# Antibody Fv replacements against a UBX domain-containing protein

Target, a UBX domain-containing protein: MPGIFSFGLIYISDPQTSLMIRFPDGNKQQLAVSRKSKLMALVLYVAENGFSNERYELVTNFPRRKLSYMDFELTLEDVGLYPQESVFVQAR

Starting Fv (heavy chain H: and light chain L:, each numbered sequentially): VH: QVQLQESGPGLVKPSQTLSLTCTVSGGSIISPYYYWSWIRQPPGKGLEWIGVIDLDGDTFYSPSLKSRVSISWDTSKNQFSLKLSSVTPADTAVYYCARVKIAPKTAYLDYWGQGTMVTVSS VL: QSALTQPPSVSGTPGQSVTISCAGANNDVELGNFLSWYQQLPGTAPKLMIYKVSLRPSGIPDRFSGSKSGNTASLTISGLQAEDEADYYCASQTDNLTWVFGTGTKLTVL

Co-folded model of the target and the binder:
């Protein structure tokens, strides 16, 4: 299990959200992290997994929203990524 | 406060391309929080959604109009535009532009232009 | 053709409550949090009255209320006033970033 604080994501603090990160190569990861984590932390986590923000963007659907263009200082709660959500990583 | 204003010719001949522009003031057309849409209303009839353009310029259209419609924008002028090809008198309508608020788990048309009447006639 | 069906007309007298329904077709549109209502006064552009089924934008009187039961949404106007005479449309998302309007309802205030 990753450490308590990885890439600015806070894994054990309440309240939490469950994110399913879907990568373009077909891999997926489920994260349970604090809703107070910043969007920047999610972007950096995805970049560390090989999908840099320069070449890839984060998207949710229904409605289609492009998170990578939002203010990265917003929390996951501020951008509505709770109580659970799928986040897609796609080429820009 | 944001305002939208439609502009373009009020009379178009059959088989030609209808072309309209919406000028947005009081806010940037480039936004992750708002997309931009066209809607029309034939005289005495209901509202018909035409399509939307997102912040990357990607477009989504009504299935019934998809083969004839194109929405584009000019971000330097803060404008987005509608082209409808091969028009017939059935395309006579008031055309509205509108802002789509994009929010978590919902979306809606929060500001509308005043509308512009386009008549398709010889 | 619309996947959201509304009655063509409804009427009421001042002070009465009236309800306008918006029903999704079984196979085309399933109503959810994308349901919104628009008022169109004669000769004017539509105006947002209700979004996310039941929420009012700032400036919309609380005598306008929205609800949903099953695949039918409702707009209720209490304390009906003469200026409420208008056409009313529901709308909902049919796919990611695609929309449909309801068939429209003319409200007459007697």
């Amino acid at each position: 299990m990753p450490g308590i604080f990885s890439f600015g994501l806070i894994y054990i603090s309440d309240p939490q959200t469950s994110l399913m990160i879907r990568f373009p190569d077909g891999n997926k990861q489920q994260l349970a992290v604090s809703r107070k984590s910043k969007l920047m932390a999610l972007v950096l986590y995805v970049a560390e997994n090989g999908f840099s923000n320069e070449r890839y963007e984060l998207v949710t659907n229904f409605p289609r929203r492009k998170l990578s263009y939002m203010d990265f200082e917003l929390t996951l709660e501020d951008v509505g990524l709770y109580p659970q959500e799928s986040v897609f990583v796609q080429a820009r | 406060q944001v305002q939208l204003q439609e502009s373009g010719p009020g009379l178009v001949k059959p088989s030609q391309t209808l072309s309209l522009t919406c000028t947005v003031s009081g806010g940037s057309i480039i936004s992750p929080y708002y997309y931009w849409s066209w809607i029309r209303q034939p005289p005495g009839k209901g509202l018909e959604w035409i399509g939307v353009i997102d912040l990357d310029g990607d477009t989504f259209y009504s299935p019934s109009l998809k083969s004839r419609v194109s929405i584009s924008w000019d971000t330097s002028k803060n404008q987005f535009s509608l082209k409808l090809s091969s028009v017939t008198p059935a395309d006579t309508a008031v055309y509205y532009c509108a802002r789509v608020k994009i929010a978590p788990k919902t979306a809606y048309l929060d500001y509308w232009g005043q509308g512009t009447m386009v008549t398709v006639s010889s | 053709q619309s996947a959201l069906t509304q009655p063509p007309s409804v009427s009421g007298t001042p002070g009465q409550s009236v309800t306008i329904s918006c029903a999704g077709a079984n196979n085309d549109v399933e109503l959810g949090n994308f349901l919104s209502w628009y008022q169109q006064l004669p000769g004017t552009a539509p105006k947002l009255m209700i979004y996310k089924v039941s929420l009012r934008p700032s400036g919309i009187p609380d005598r306008f209320s929205g609800s949903k039961s099953g695949n039918t949404a409702s707009l209720t106007i209490s304390g009906l006033q003469a200026e409420d005479e208008a056409d009313y449309y529901c709308a909902s998302q049919t796919d990611n970033l695609t929309w449909v309007f309801g068939t429209g309802t003319k409200l007459t205030v007697l």

All structures and outcomes here were computed by comparing predicted interfaces, not measured.

## Step 1: H:D56Y/H:T106V/L:N96Y

H:D56 formed a salt bridge with target K66, H:T106 grazed P63, and L:N96 hydrogen-bonded to N61 and the F62 and R64 backbone. The predicted effect was much weaker binding, and the starting design remained the template. No reliable pose emerged. Tyrosines may have disrupted those polar contacts, but no replacement was isolated.

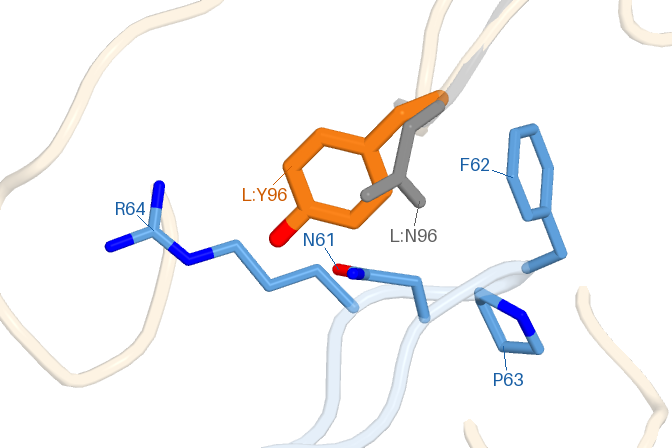
L:N96Y overlaid on the earlier pose beside N61, F62, P63 and R64, with the old side chain gray, the new orange and the target blue. Only one of the repeated predictions is pictured each time, with dashes for its possible hydrogen bonds; the text follows the consensus of the predictions, so the two can differ.

## Step 2: H:L55I/H:P104L/H:T106G

H:L55 lay against target K66 and Y69, H:P104 against R65 and G80, and H:T106 brushed P63. This variant was predicted to be far looser than the template and was dropped. Its placement was uncertain. Removing proline while adding glycine may have made CDR-H3 too flexible.

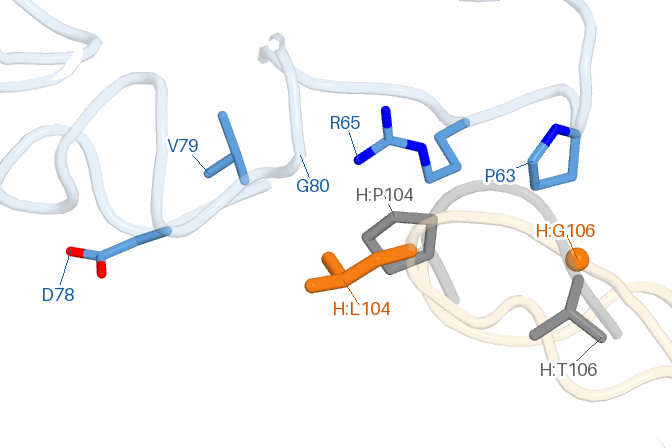
H:P104L/H:T106G near target P63, R65, V79 and G80.

## Step 3: H:F60I

H:F60, in CDR-H2, rested on target R64. For predicted binding, the replacement was neutral, so the template stood. Isoleucine hardly reached R64, but H:Y35 settled against it amid other contact shifts, suggesting that the phenylalanine ring was dispensable.

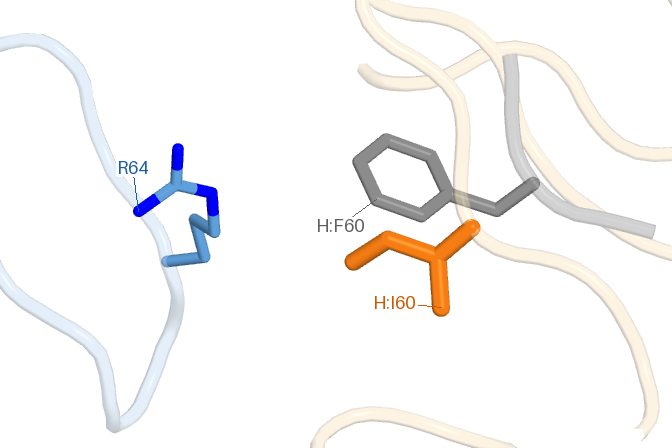
H:F60I beside target R64.

## Step 4: H:P32K

H:P32, in CDR-H1, sat against target Y69 and M70. In silico, lysine looked like a major downgrade and was discarded. The complex could not be modelled reliably. A compact, rigid proline probably suited this nonpolar patch better than a flexible cation near K66.

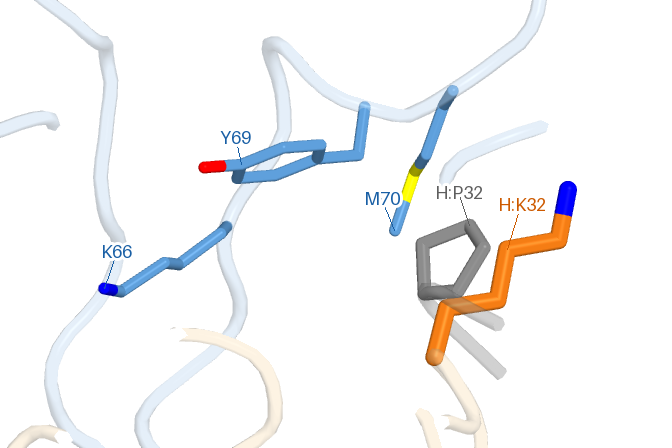
H:P32K near target K66, Y69 and M70.

## Step 5: H:D56W/H:A103D/L:N96H

H:D56 paired with target K66, H:A103 skimmed P63 and R65, and L:N96 bonded to the N61–R64 loop. The variant's predicted affinity sank far below the template's, and it was set aside. No dependable pose was found. As in step 1, rings replaced both H:D56 and L:N96, leaving the responsibility unclear.

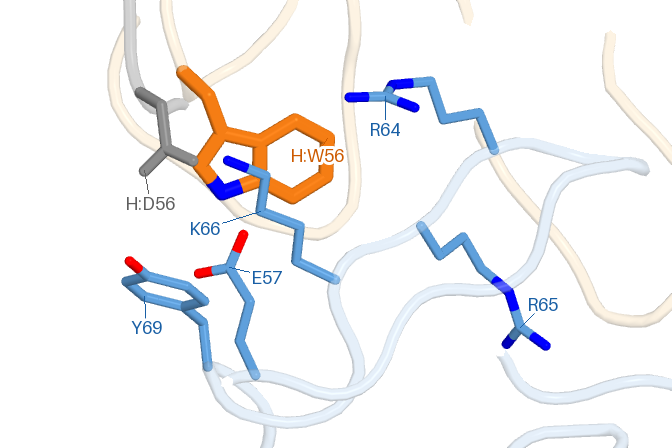
H:D56W among target E57, R64, K66 and Y69.

## Step 6: H:D56E

H:D56, in CDR-H2, bridged to target K66 while lying near the like-charged E57. The predicted effect of glutamate was stronger binding, and this became the template. H:E56 kept the salt bridge and the E57 proximity, but also leaned on Y69 and hydrogen-bonded to it. The extra methylene apparently supplied reach without sacrificing charge.

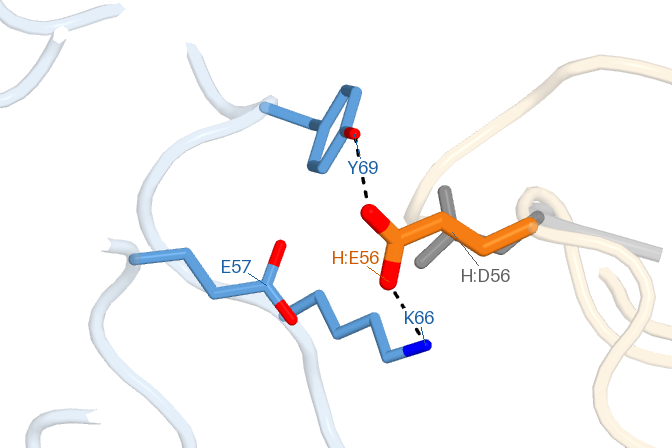
H:D56E with target E57, K66 and Y69.

## Step 7: H:A107L/L:E30D

H:A107 only brushed target P63, and L:E30 had no lasting target contact. The pair was computed to be looser than the template and was not kept. Leucine pressed against P63 and L:D30 stayed unengaged, while H:P104 lost R65. Bulk might have shifted CDR-H3, though neither replacement was tried alone.

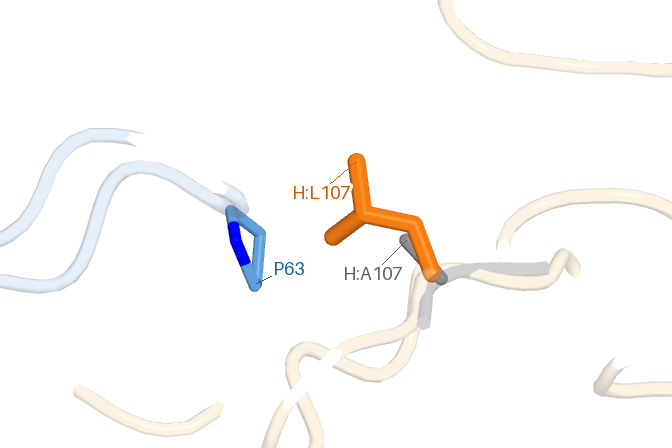
H:A107L beside target P63.

## Step 8: H:I102L/L:L97Q

H:I102 lay on target P63 and R65, and L:L97 on R64. For predicted binding, the pair was beneficial and became the template. H:L102 kept the same partners, while L:Q97 held R64 and added a hydrogen bond to its backbone. That bond plausibly helped, although the credit cannot be divided. H:P104 lost R65 here too, so that loss alone seems a poor explanation for step 7.

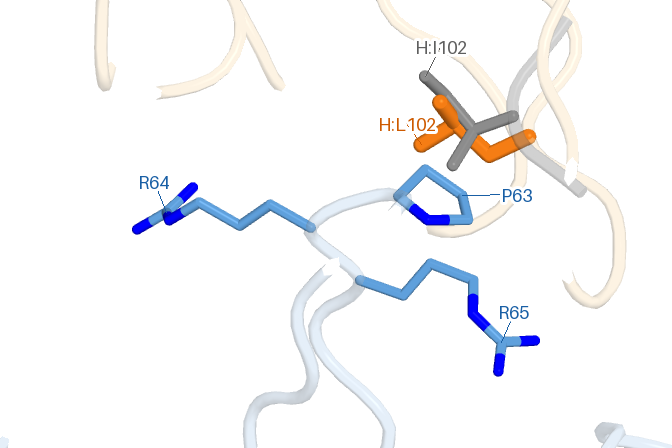
H:I102L near target P63, R64 and R65.

## Step 9: H:Y35R/H:L55H

H:Y35 hydrogen-bonded to the target's R64 backbone, and H:L55 rested on Y69. Computationally, this looked like a severe downgrade, leaving the template unchanged. No trustworthy pose resulted. Arginine may have been repelled by R64 and K66, or histidine may have matched Y69 poorly.

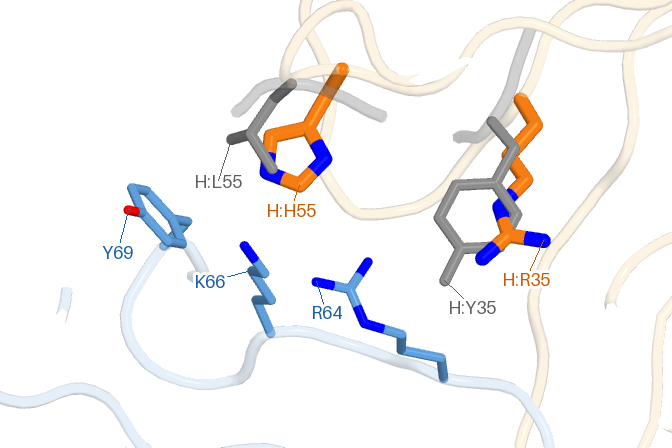
H:Y35R/H:L55H near target R64, K66 and Y69.

## Step 10: H:E56D/H:P104D/H:T106E

H:E56 engaged target K66 and Y69, H:P104 touched V79 and G80, and H:T106 grazed P63. Modelled affinity fell far below the template's, and the variant was rejected. Its pose was unresolved. Aspartate at H:56 had supported a pose originally, so the new CDR-H3 acids seem likelier causes.

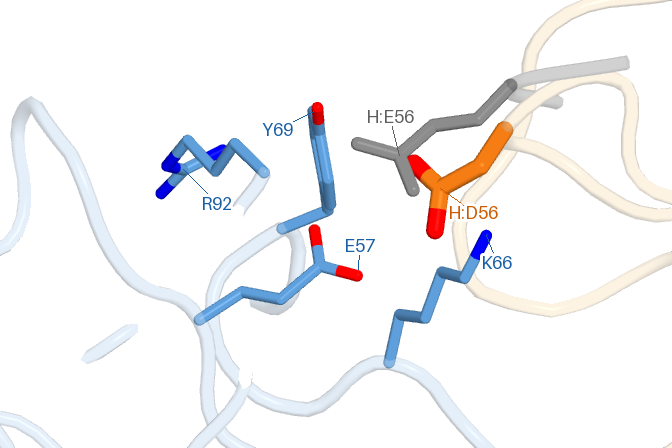
H:E56D overlaid on the earlier pose near target E57, K66, Y69 and R92.

## Step 11: H:F60E/H:A103L/L:Q93L

H:F60 lay on target R64, H:A103 brushed P63, and L:Q93 skimmed F62 and P63. The computed effect was stronger binding, and all three entered the template.

H:E60 made no steady contact. H:L103 lightly touched P63 and R65, as L:L93 did F62 and P63. H:Y35 moved against R64, but H:D54 and H:D58 lost their salt bridges to it, and L:E30 approached the like-charged target E85. The leucines may suit the nonpolar F62–P63 surface, but these contacts do not clearly explain the gain.

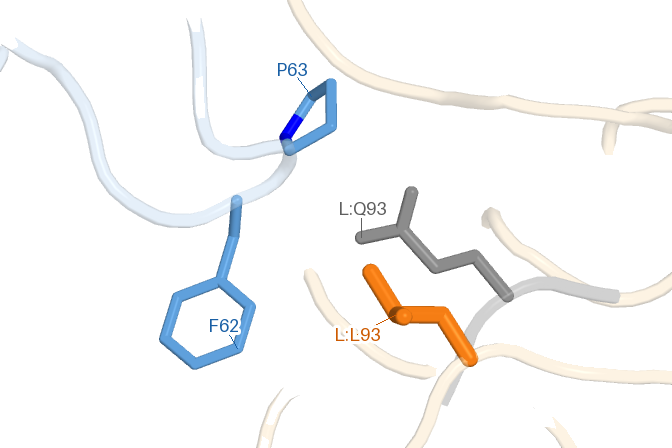
L:Q93L beside target F62 and P63.

## Step 12: L:V29I/L:L55I/L:D95E

L:V29 and L:L55 had no persistent target contacts, while L:D95 grazed F62. The variant was predicted to be indistinguishable from the template, which was retained. Both isoleucines stayed unengaged. L:E95 and L:L93 nestled against F62 and L:E30 left E85, apparently without net benefit.

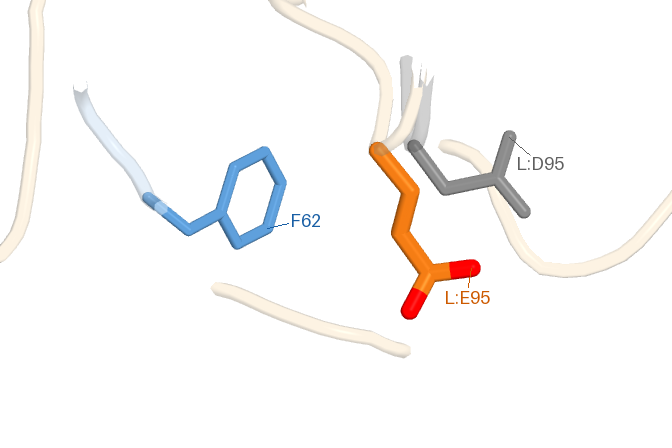
L:D95E beside target F62.

## Step 13: H:L109F

H:L109, in CDR-H3, did not consistently touch the target. For predicted binding, phenylalanine was neutral and was not adopted. It also made no steady contact, presumably lying too far away. L:E30 again parted from target E85.

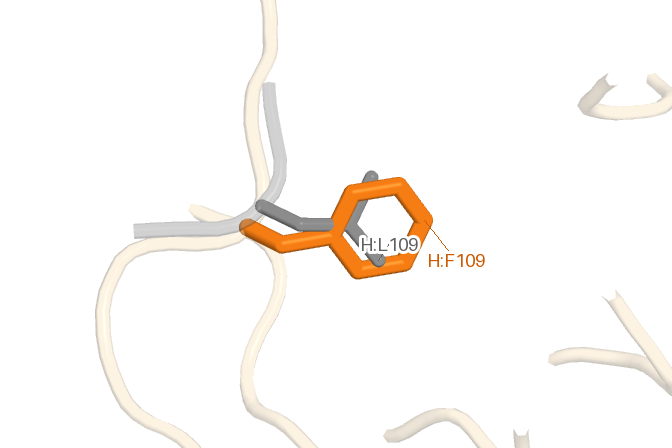
H:L109F, with no target residue close enough to draw.

## Step 14: L:T98I

L:T98, in CDR-L3, had no stable target partner. In silico, isoleucine looked like a wash, and the template stayed. It found no partner either. L:E30 moved off target E85 once more, suggesting that this repulsion mattered little.

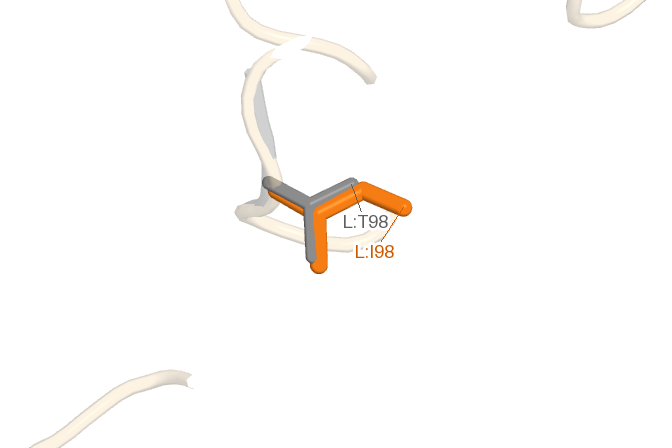
L:T98I, with no target residue within drawing range.

## Step 15: L:F34Y

L:F34, in CDR-L1, sat against target F62 and P63. The variant's predicted affinity dropped below the template's, so phenylalanine stayed. Tyrosine kept both contacts and hydrogen-bonded to the F62 backbone, while L:E30 left E85. Burying the hydroxyl may have cost more than the new bond repaid.

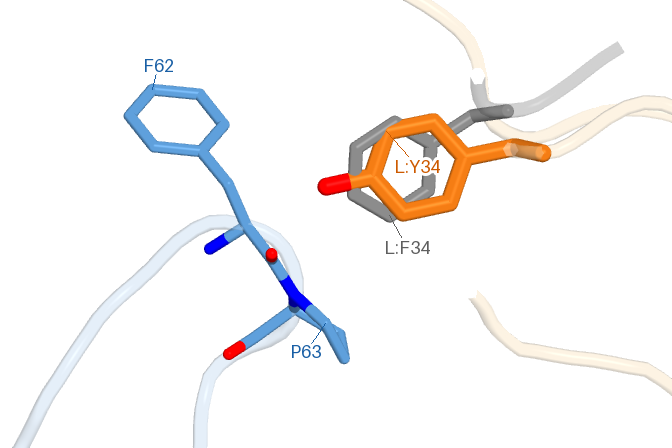
L:F34Y against target F62 and P63.

## The resulting design

The step 11 design was best overall, carrying H:D56E/H:F60E/H:I102L/H:A103L/L:Q93L/L:L97Q. It was predicted to bind far better than the start, with a confidently modelled interface.

Final sequence: VH: QVQLQESGPGLVKPSQTLSLTCTVSGGSIISPYYYWSWIRQPPGKGLEWIGVIDLEGDTEYSPSLKSRVSISWDTSKNQFSLKLSSVTPADTAVYYCARVKLLPKTAYLDYWGQGTMVTVSS VL: QSALTQPPSVSGTPGQSVTISCAGANNDVELGNFLSWYQQLPGTAPKLMIYKVSLRPSGIPDRFSGSKSGNTASLTISGLQAEDEADYYCASLTDNQTWVFGTGTKLTVL

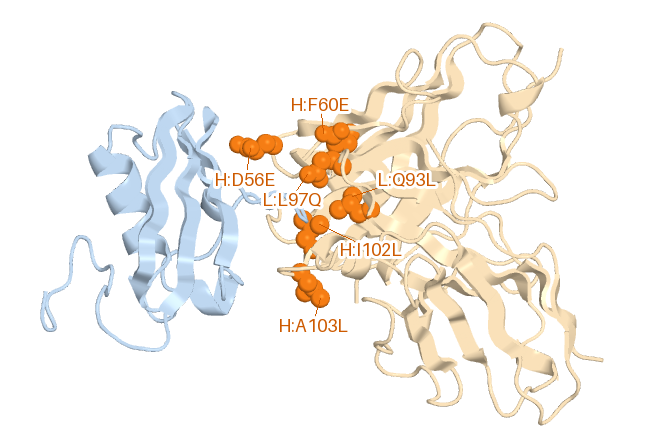
The final complex, with the target pale blue, the binder pale orange and the changed side chains as orange spheres.

## What the predictions favored

Around target K66, the predictions favored acids at H:54, H:56 and H:58, with glutamate at H:56 also reaching Y69. Target Y69 and M70 were covered by H:P32, H:Y33 and H:L55.

Target F62 and P63 suited nonpolar partners: L:L31, L:F34, H:L102 and H:A107. The surrounding loop's backbone took hydrogen bonds from H:Y35 (at R64) and L:Q97 (at N61 in the final model). H:P104 lay on G80, and H:K105 paired with E85.

The clearest things to avoid were lysine at H:32 and tyrosine at L:34. Evidence against rings at H:56 and L:96, arginine at H:35, leucine at H:107, and replacing H:L55, H:P104 or H:T106 came only from combined replacements.